# Antibody variants against a bacterial DUF2283 domain-containing protein

The starting design is an antibody Fv modelled against a bacterial DUF2283 domain-containing protein.

Target sequence: MKIEYDKEADALYIQLKEVRVFDNIDIEDGVTIDVDEKGHIIGIEILDATKKLSRESLSNIIIENLPIEKVETVTI

Starting design: VH: QVQLVQSGAEVKKPGASVKVSCKASGYTFTDYFINWVRQAPGQGLEWMGDILTNDGDTQYDKKFQGRVTMTRDTSISTAYMELSRLRSDDTAVYYCARTNVSEGGTSGMDVWGQGTTVTVSS VL: DIQMTQSPSFLSASVGDRVTITCRASQGISRRLAWYQQKPEKAPKRLIYAASTLQSGVPSRFSGSGSGTEFTLTISSLQPEDFATYYCQQNKGSYATFGQGTKLEIK

Computed backbone of the complex, before any changes:
Amino acid sequence: MKIEYDKEADALYIQLKEVRVFDNIDIEDGVTIDVDEKGHIIGIEILDATKKLSRESLSNIIIENLPIEKVETVTI
Amino acid sequence: QVQLVQSGAEVKKPGASVKVSCKASGYTFTDYFINWVRQAPGQGLEWMGDILTNDGDTQYDKKFQGRVTMTRDTSISTAYMELSRLRSDDTAVYYCARTNVSEGGTSGMDVWGQGTTVTVSS
Amino acid sequence: DIQMTQSPSFLSASVGDRVTITCRASQGISRRLAWYQQKPEKAPKRLIYAASTLQSGVPSRFSGSGSGTEFTLTISSLQPEDFATYYCQQNKGSYATFGQGTKLEIK
């Protein structure tokens, strides 16, 4: 799972699968769910992210109880 | 620096095939689709198809289905487009262009190759 | 298929003019639209993505707006280097679709 923020667009994207977008569903203005051919969710797009989410929510991510078996760390 | 470098110009006869290469550098090749877009003289841009470079999955516009084959070699970060049964109206500049797989591939084509001129004449 | 229609197909303007190019999608595409500039014998260059986000290195006189089916590219004060052909492109789903282009020429 990849969480990506585009600072220039103020867009948050949560990529669940690295596959083609087949179609999408607008949940509300600026919130879109991308789906595969079977209708399964593959990504979530949140536009105007700093306005829709608190700064605390964007700056602080707490991950609890995920069954992580392997982590690949990208060094900055 | 990020760049896409295409193979050189080609002159072909009707009925032949052409294979254009697109070599990527300066980025993680498997994080991007490679699109192929052509432009006939004096005309607009025409999307032909794309390839998802991590698994080789392809998608072609109906106009080219059955005549086009897109492949890639991840070991050399290179994509290929082959167009068969050429006709004179296939005369065009052929571009490769990348689209980020991130964000569902919805940001468009941020980096383009220089183009490859293919001339089909009898 | 999502069809993209640009207006106008041809535009003549002077240096310093404000120009607007419009793009209409045959169905809703949210903000999933890019604008490209192409100069003769050159590859296209992405100016704007996500309808209104300026590509890094693109002058601030370019701006984009719109959502759904109606989009505009605006150049607030034309410069000599802005005379080119402009394309919109939808990227909502499986296929990319370009508008037919707008040729911007000096008057």

Binder residues are marked HC (heavy chain) or LC (light chain), and numbering runs sequentially along each chain. All structures and outcomes here come from computational predictions evaluated at the interface, and none is measured.

The Fv sits on a largely acidic surface of strands and loops. In CDR-H3, HC S102 hydrogen-bonds to target K2 and E4, and HC E103 lies against target Y13, near D6. Target R20 rests on HC F33 and forms salt bridges with HC D50 and D57. LC R31 pairs with target D48, LC R32 pairs with target D34 and E45, and LC Y49 hydrogen-bonds to target D6.

Each step is compared with the parent sequence, the best design up to that point.

## 1. HC N54H + HC E103F

Owing to HC N54H + HC E103F, the predicted complex strengthens. HC E103 holds a negative charge near target D6, whereas F103 lies across target E4, Y5, D6, A11, L12 and Y13, with a backbone hydrogen bond to E4. HC N54 only grazes target E18, and H54 has no consistent contact in this model.

Trading repulsion for aromatic packing is a plausible explanation, though this step cannot separate the two changes. Both are carried forward.

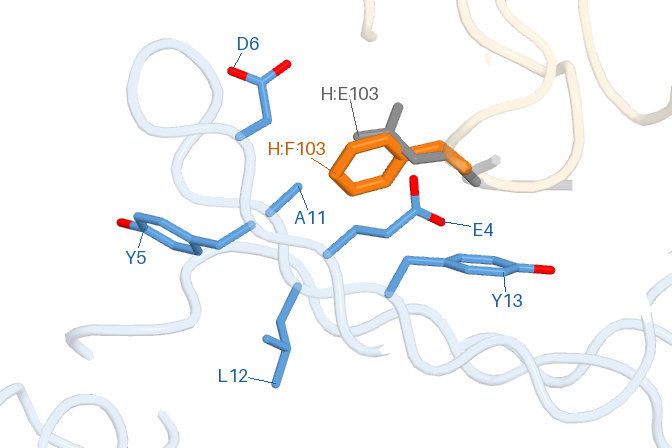
HC E103F, with the old side chain in gray, the new one in orange, and target E4, Y5, D6, A11, L12 and Y13 in blue. Throughout, dashed lines are the polar contacts of just the one model drawn; the text counts only contacts that most of the models share.

## 2. HC S102R

If HC S102R is engineered into this binder, the target is predicted to find it a much tighter partner. In the parent sequence, the serine only hydrogen-bonds to target E4. Arginine forms a salt bridge there, hydrogen-bonds to target Q15 and lies along target K2 and Y13. Elsewhere, HC D31 pairs with target K2, and HC L52 replaces HC F33 against target R20.

In this background, the longer reach appears to outweigh the like charge of target K2. The change is kept.

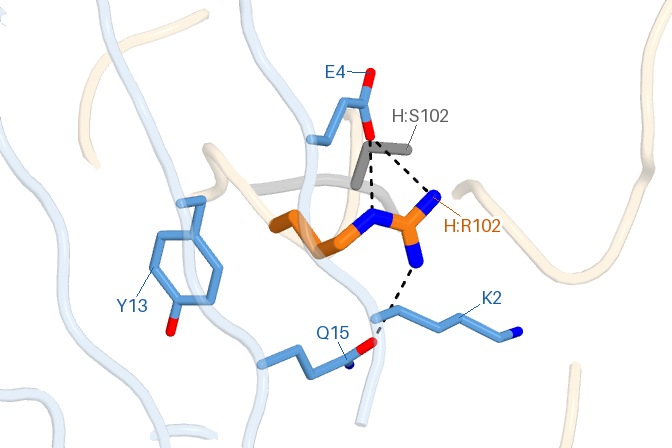
HC S102R beside target K2, E4, Y13 and Q15.

## 3. LC S30N

Bottom line on LC S30N: predicted binding is essentially unaffected. The CDR-L1 serine hardly reaches target D26, while asparagine hydrogen-bonds to it and to the backbone of target E28 and G30. The salt bridge from HC D31 to target K2 disappears, which may offset the added bonds. The parent sequence stays.

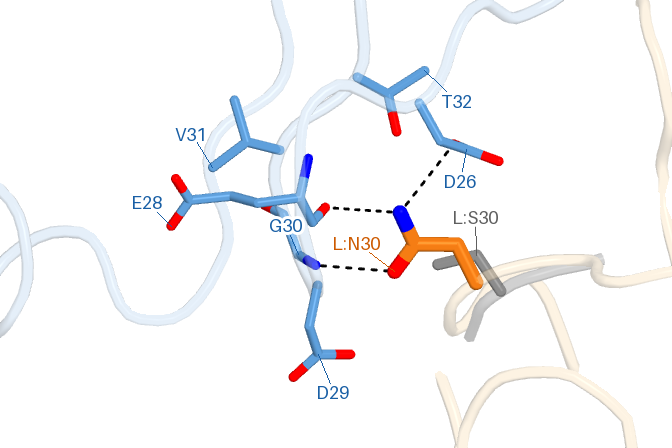
LC S30N with target D26 and the stretch from E28 to T32.

## 4. HC R102S + HC T106S

Carrying HC R102S + HC T106S, the binder is impaired in predicted binding relative to the parent sequence. HC S102 retains only a faint contact with target E4. HC T106 hydrogen-bonds to and rests against target E45, which S106 merely brushes.

Both CDR-H3 side chains shrink and lose their hold on the target's strands, so either may contribute. Neither change is kept.

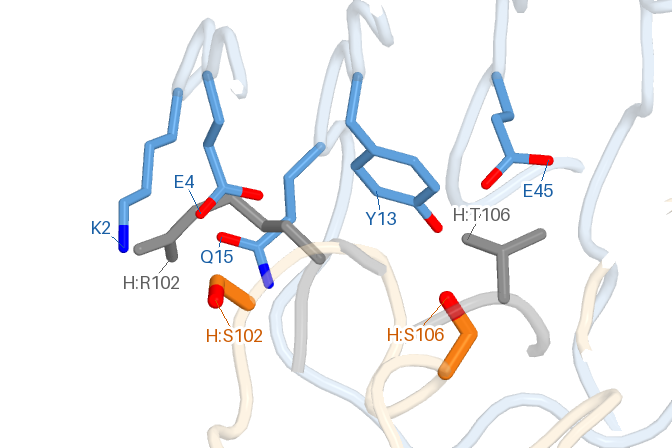
HC R102S + HC T106S with target K2, E4, Y13, Q15 and E45.

## 5. HC D31G + LC R31N

Entry for HC D31G + LC R31N: relative to the parent sequence, predicted binding deteriorates sharply. In the parent, HC D31 pairs with target K2, while LC R31 pairs with target D29 and D48 and leans on L47.

The variant cannot be placed reliably on the target, so its contacts are unknown. Losing complementary charges on both chains at once is a possible cause. The pair is dropped.

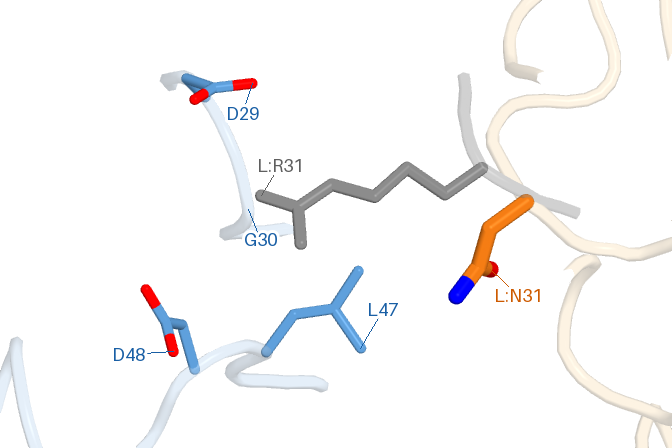
LC R31N with target D29, G30, L47 and D48.

## 6. LC R32H

Owing to LC R32H, the modelled complex weakens greatly. In the parent sequence, this CDR-L1 arginine lies against target N24 and forms a salt bridge with D26. Histidine hydrogen-bonds to target D26 and touches T32, but it is shorter and mostly uncharged, which probably suits this acidic patch less well. HC R102 also loses its hydrogen bond to target Q15. LC R32 stays.

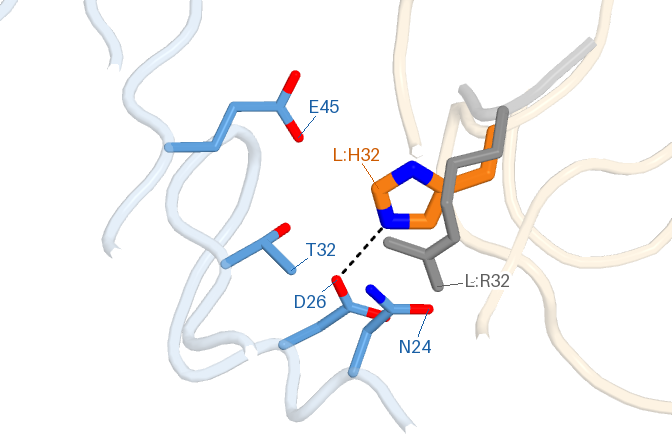
LC R32H among target N24, D26, T32 and E45.

## 7. HC T58S + LC R32Q

If HC T58S + LC R32Q is built in, the target is expected to find the binder a looser partner. HC position 58 only skims target R20 with either side chain. LC Q32 gives up the salt bridge to target D26 and makes marginal contact with N24 and E45, while LC K92 shifts from target D23 to D26.

The result fits a preference for positive charge at LC position 32, although HC T58S is not tested alone. Both changes are discarded.

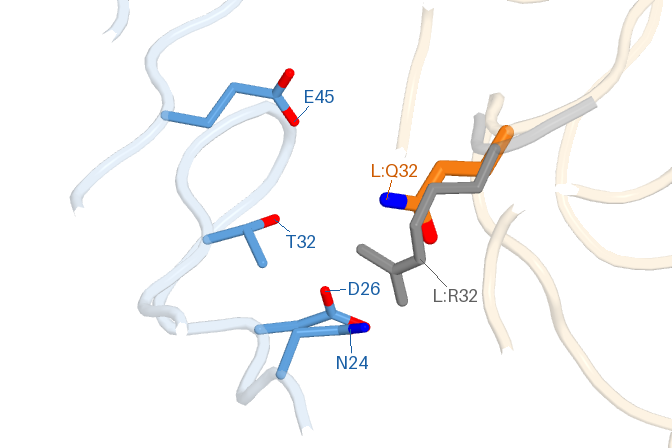
LC R32Q among target N24, D26, T32 and E45.

## 8. HC F103E

Bottom line on HC F103E: much poorer predicted binding. The ring's packing against target E4, D6, A11, L12 and Y13 vanishes, and a negative charge returns beside D6. Neighbouring HC R102 also loses its packing against target Y13 and its hydrogen bond to Q15.

This reversal isolates one change from step 1 and supports phenylalanine over glutamate, probably for both its packing and its lack of charge. HC F103 stays.

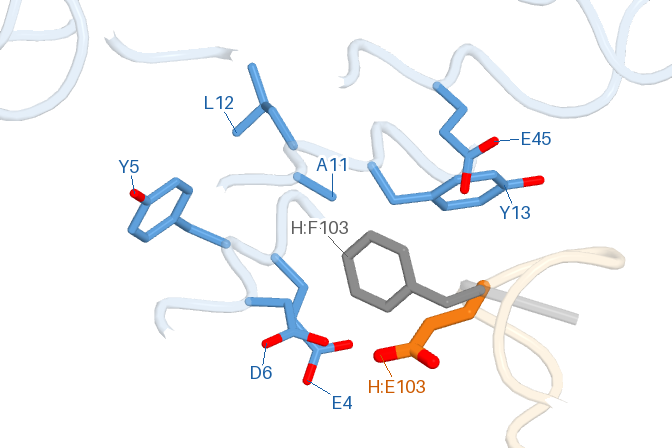
HC F103E with target E4, Y5, D6, A11, L12, Y13 and E45.

## 9. HC D31Y + HC R102S

Carrying HC D31Y + HC R102S, the binder is severely impaired in computed binding. HC Y31 loses the salt bridge to target K2 and finds no stable partner. HC S102 hydrogen-bonds to target E4 but lacks the arginine's reach to K2, Y13 and Q15.

Both changes withdraw contacts from target K2, which may matter, but their shares cannot be separated. The parent sequence stands.

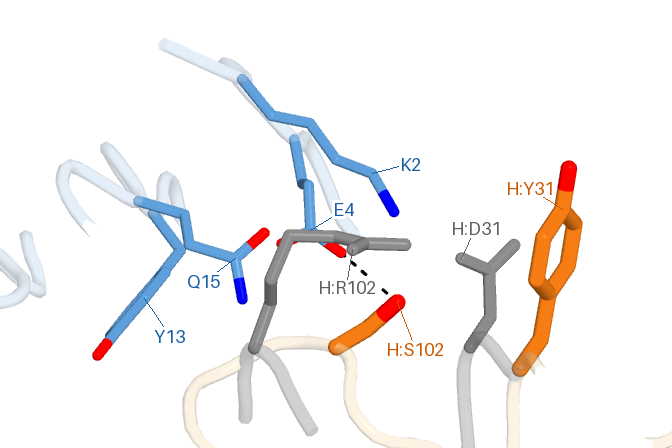
HC D31Y + HC R102S with target K2, E4, Y13 and Q15.

## 10. HC T58E

Entry for HC T58E: predicted binding persists about unchanged. Threonine and glutamate alike sit at the edge of contact with target R20, and the new negative charge forms no salt bridge. This CDR-H2 position appears peripheral, and the change is not kept.

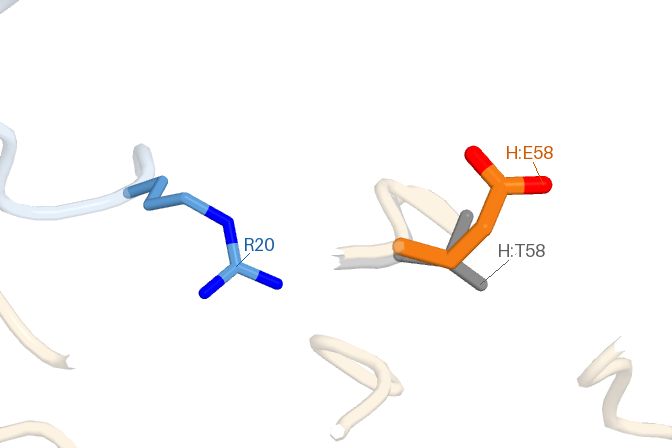
HC T58E near target R20.

## 11. HC V101Q + LC S30R

Owing to HC V101Q + LC S30R, the predicted complex weakens markedly. HC V101 grazes target Q15, and glutamine does little more at target Q15 and E18. LC R30 turns the serine's faint contact with target D26 into a salt bridge, while LC K92 loses its own with target D23.

These contacts do not explain so large a decline, and neither change can be singled out. Both are dropped.

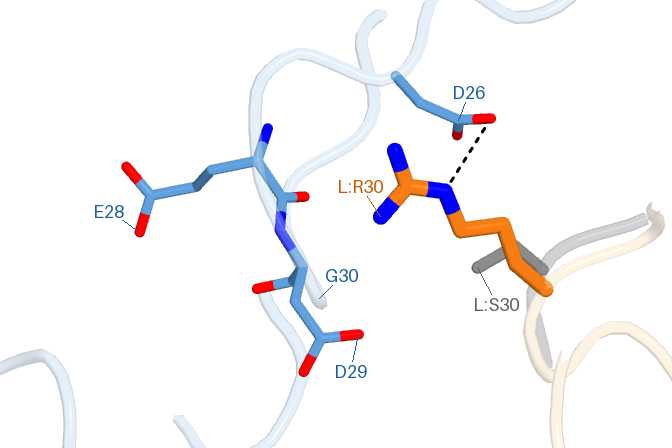
LC S30R with target D26, E28, D29 and G30.

## 12. LC Y49F

If LC Y49F is introduced, the target is predicted to find the binder a looser partner. This framework tyrosine hydrogen-bonds to target D6 and E8 and rests against D6 and A9. Phenylalanine keeps only the contact with target A9, and LC T53 no longer lies against target E8.

The side chains differ only by a hydroxyl, so its bonds to the acidic residues probably account for the difference. LC Y49 stays.

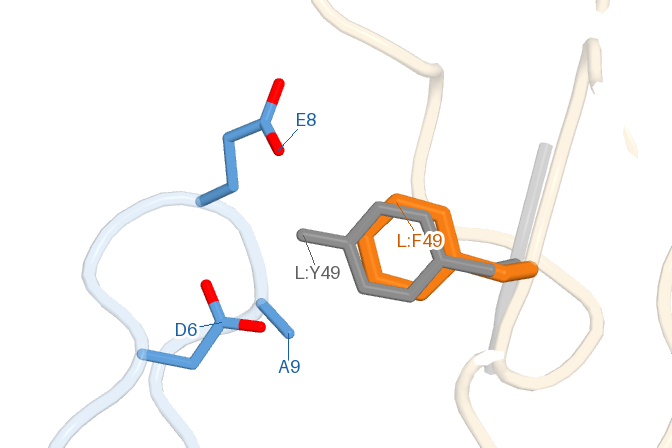
LC Y49F beside target D6, E8 and A9.

## 13. LC N91R

Bottom line on LC N91R: improved predicted binding. The CDR-L3 asparagine scarcely meets target N24. Arginine instead sits near the like-charged target R20, and LC R32 gains a hydrogen bond to target T32.

The contacts do not explain the gain, since that bond also appears in variants that fare no better. Attraction to the acidic target as a whole is one possibility. The change joins the parent sequence.

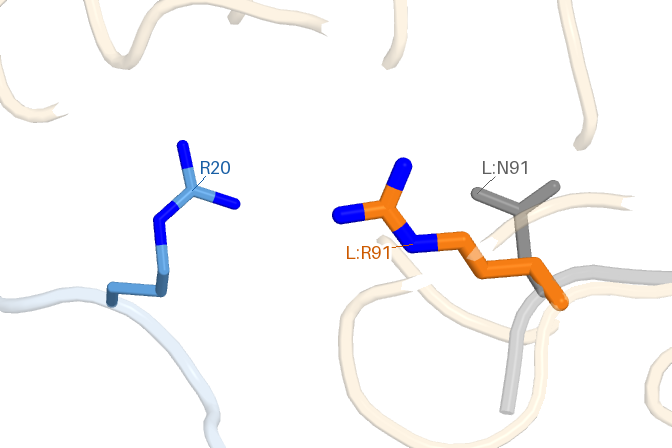
LC N91R near target R20.

## 14. LC K92H

Carrying LC K92H, the binder is about unchanged in predicted binding. The lysine's salt bridge with target D23 becomes a hydrogen bond from histidine, and LC R32 loses its bond to target T32. A polar contact seems sufficient here. The parent sequence retains lysine.

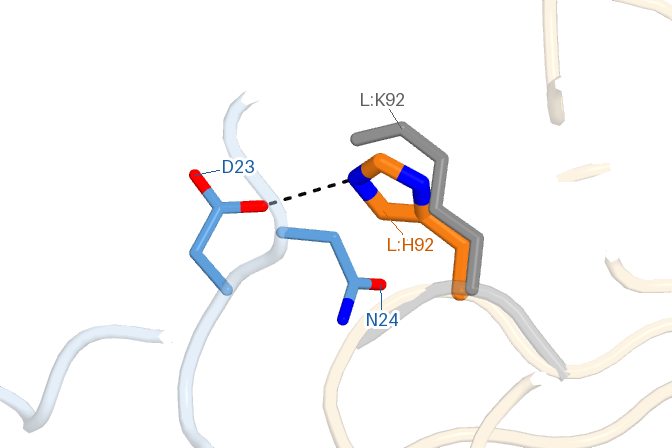
LC K92H beside target D23 and N24.

## 15. LC R31K

Entry for LC R31K: modelled binding holds roughly level with the parent sequence. Lysine still lies against target L47 but lacks the salt bridges to target D29 and D48. Those particular pairings appear dispensable when a long, positive side chain remains. The change is not carried forward.

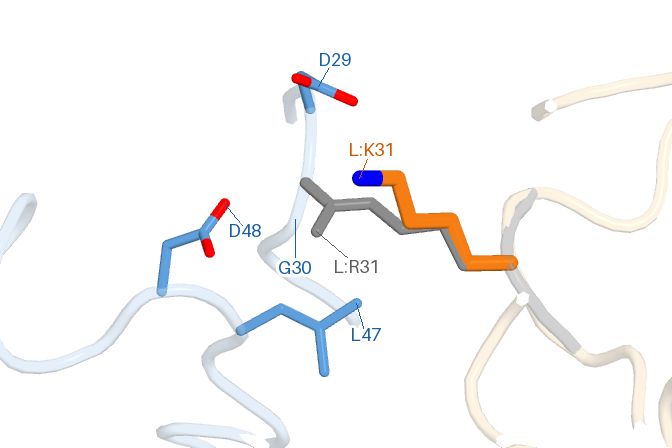
LC R31K with target D29, G30, L47 and D48.

## 16. HC R102S

With HC R102S, the predicted complex stays about as strong as before. Serine gives up the salt bridge to target E4 and the contacts with K2 and Q15. It does hydrogen-bond to target E4 and touch Y13, and HC F103 gains packing against target E45.

This contrasts with the large gain in step 2. The backgrounds differ only by LC N91R, which suggests that the value of HC R102 depends on context, though the contacts do not show why. The parent sequence keeps arginine.

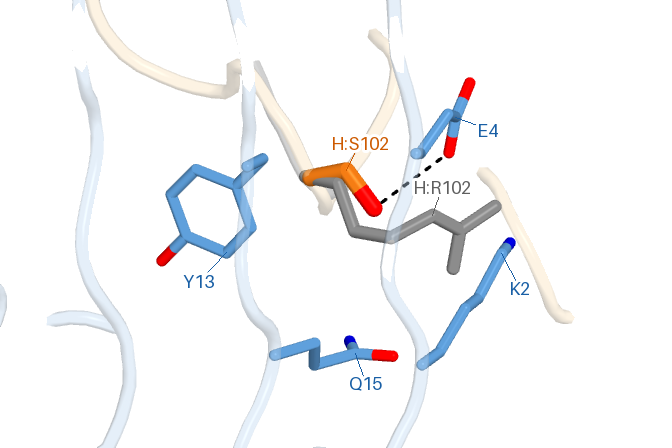
HC R102S beside target K2, E4, Y13 and Q15.

## The best design and what the target favors

The best design carries HC N54H + HC S102R + HC E103F + LC N91R. Its predicted binding is far better than that of the start, and its interface is modelled with confidence.

Final design: VH: QVQLVQSGAEVKKPGASVKVSCKASGYTFTDYFINWVRQAPGQGLEWMGDILTHDGDTQYDKKFQGRVTMTRDTSISTAYMELSRLRSDDTAVYYCARTNVRFGGTSGMDVWGQGTTVTVSS VL: DIQMTQSPSFLSASVGDRVTITCRASQGISRRLAWYQQKPEKAPKRLIYAASTLQSGVPSRFSGSGSGTEFTLTISSLQPEDFATYYCQQRKGSYATFGQGTKLEIK

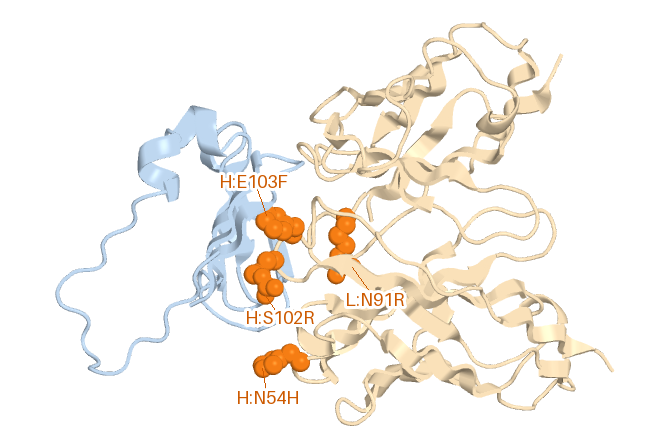
The whole final complex, with the target in pale blue, the binder in pale orange and the side chains that differ from the start as orange spheres.

The predictions most clearly favor phenylalanine at HC 103, across the target strands bearing D6 and Y13; arginine at LC 32, facing target D26; and tyrosine at LC 49, with its hydroxyl toward target D6 and E8. They also favor arginine at LC 91, for unclear reasons. Arginine at HC 102 reaches target E4 and Q15, although serine does about as well once LC R91 is present.

HC D50 and D57 pair with target R20 in both the starting and final models, but are never varied. HC H54 meets target E18 in the final model, and its own contribution is untested. LC S30N, LC R31K, LC K92H and HC T58E are each tolerated without a predicted gain.

The predictions disfavor glutamate at HC 103, a shorter uncharged side chain at LC 32 and loss of the LC Y49 hydroxyl. They also disfavor the pairs that remove HC D31, shrink both HC R102 and T106, or combine HC V101Q with LC S30R, although the responsible change within each pair is unresolved.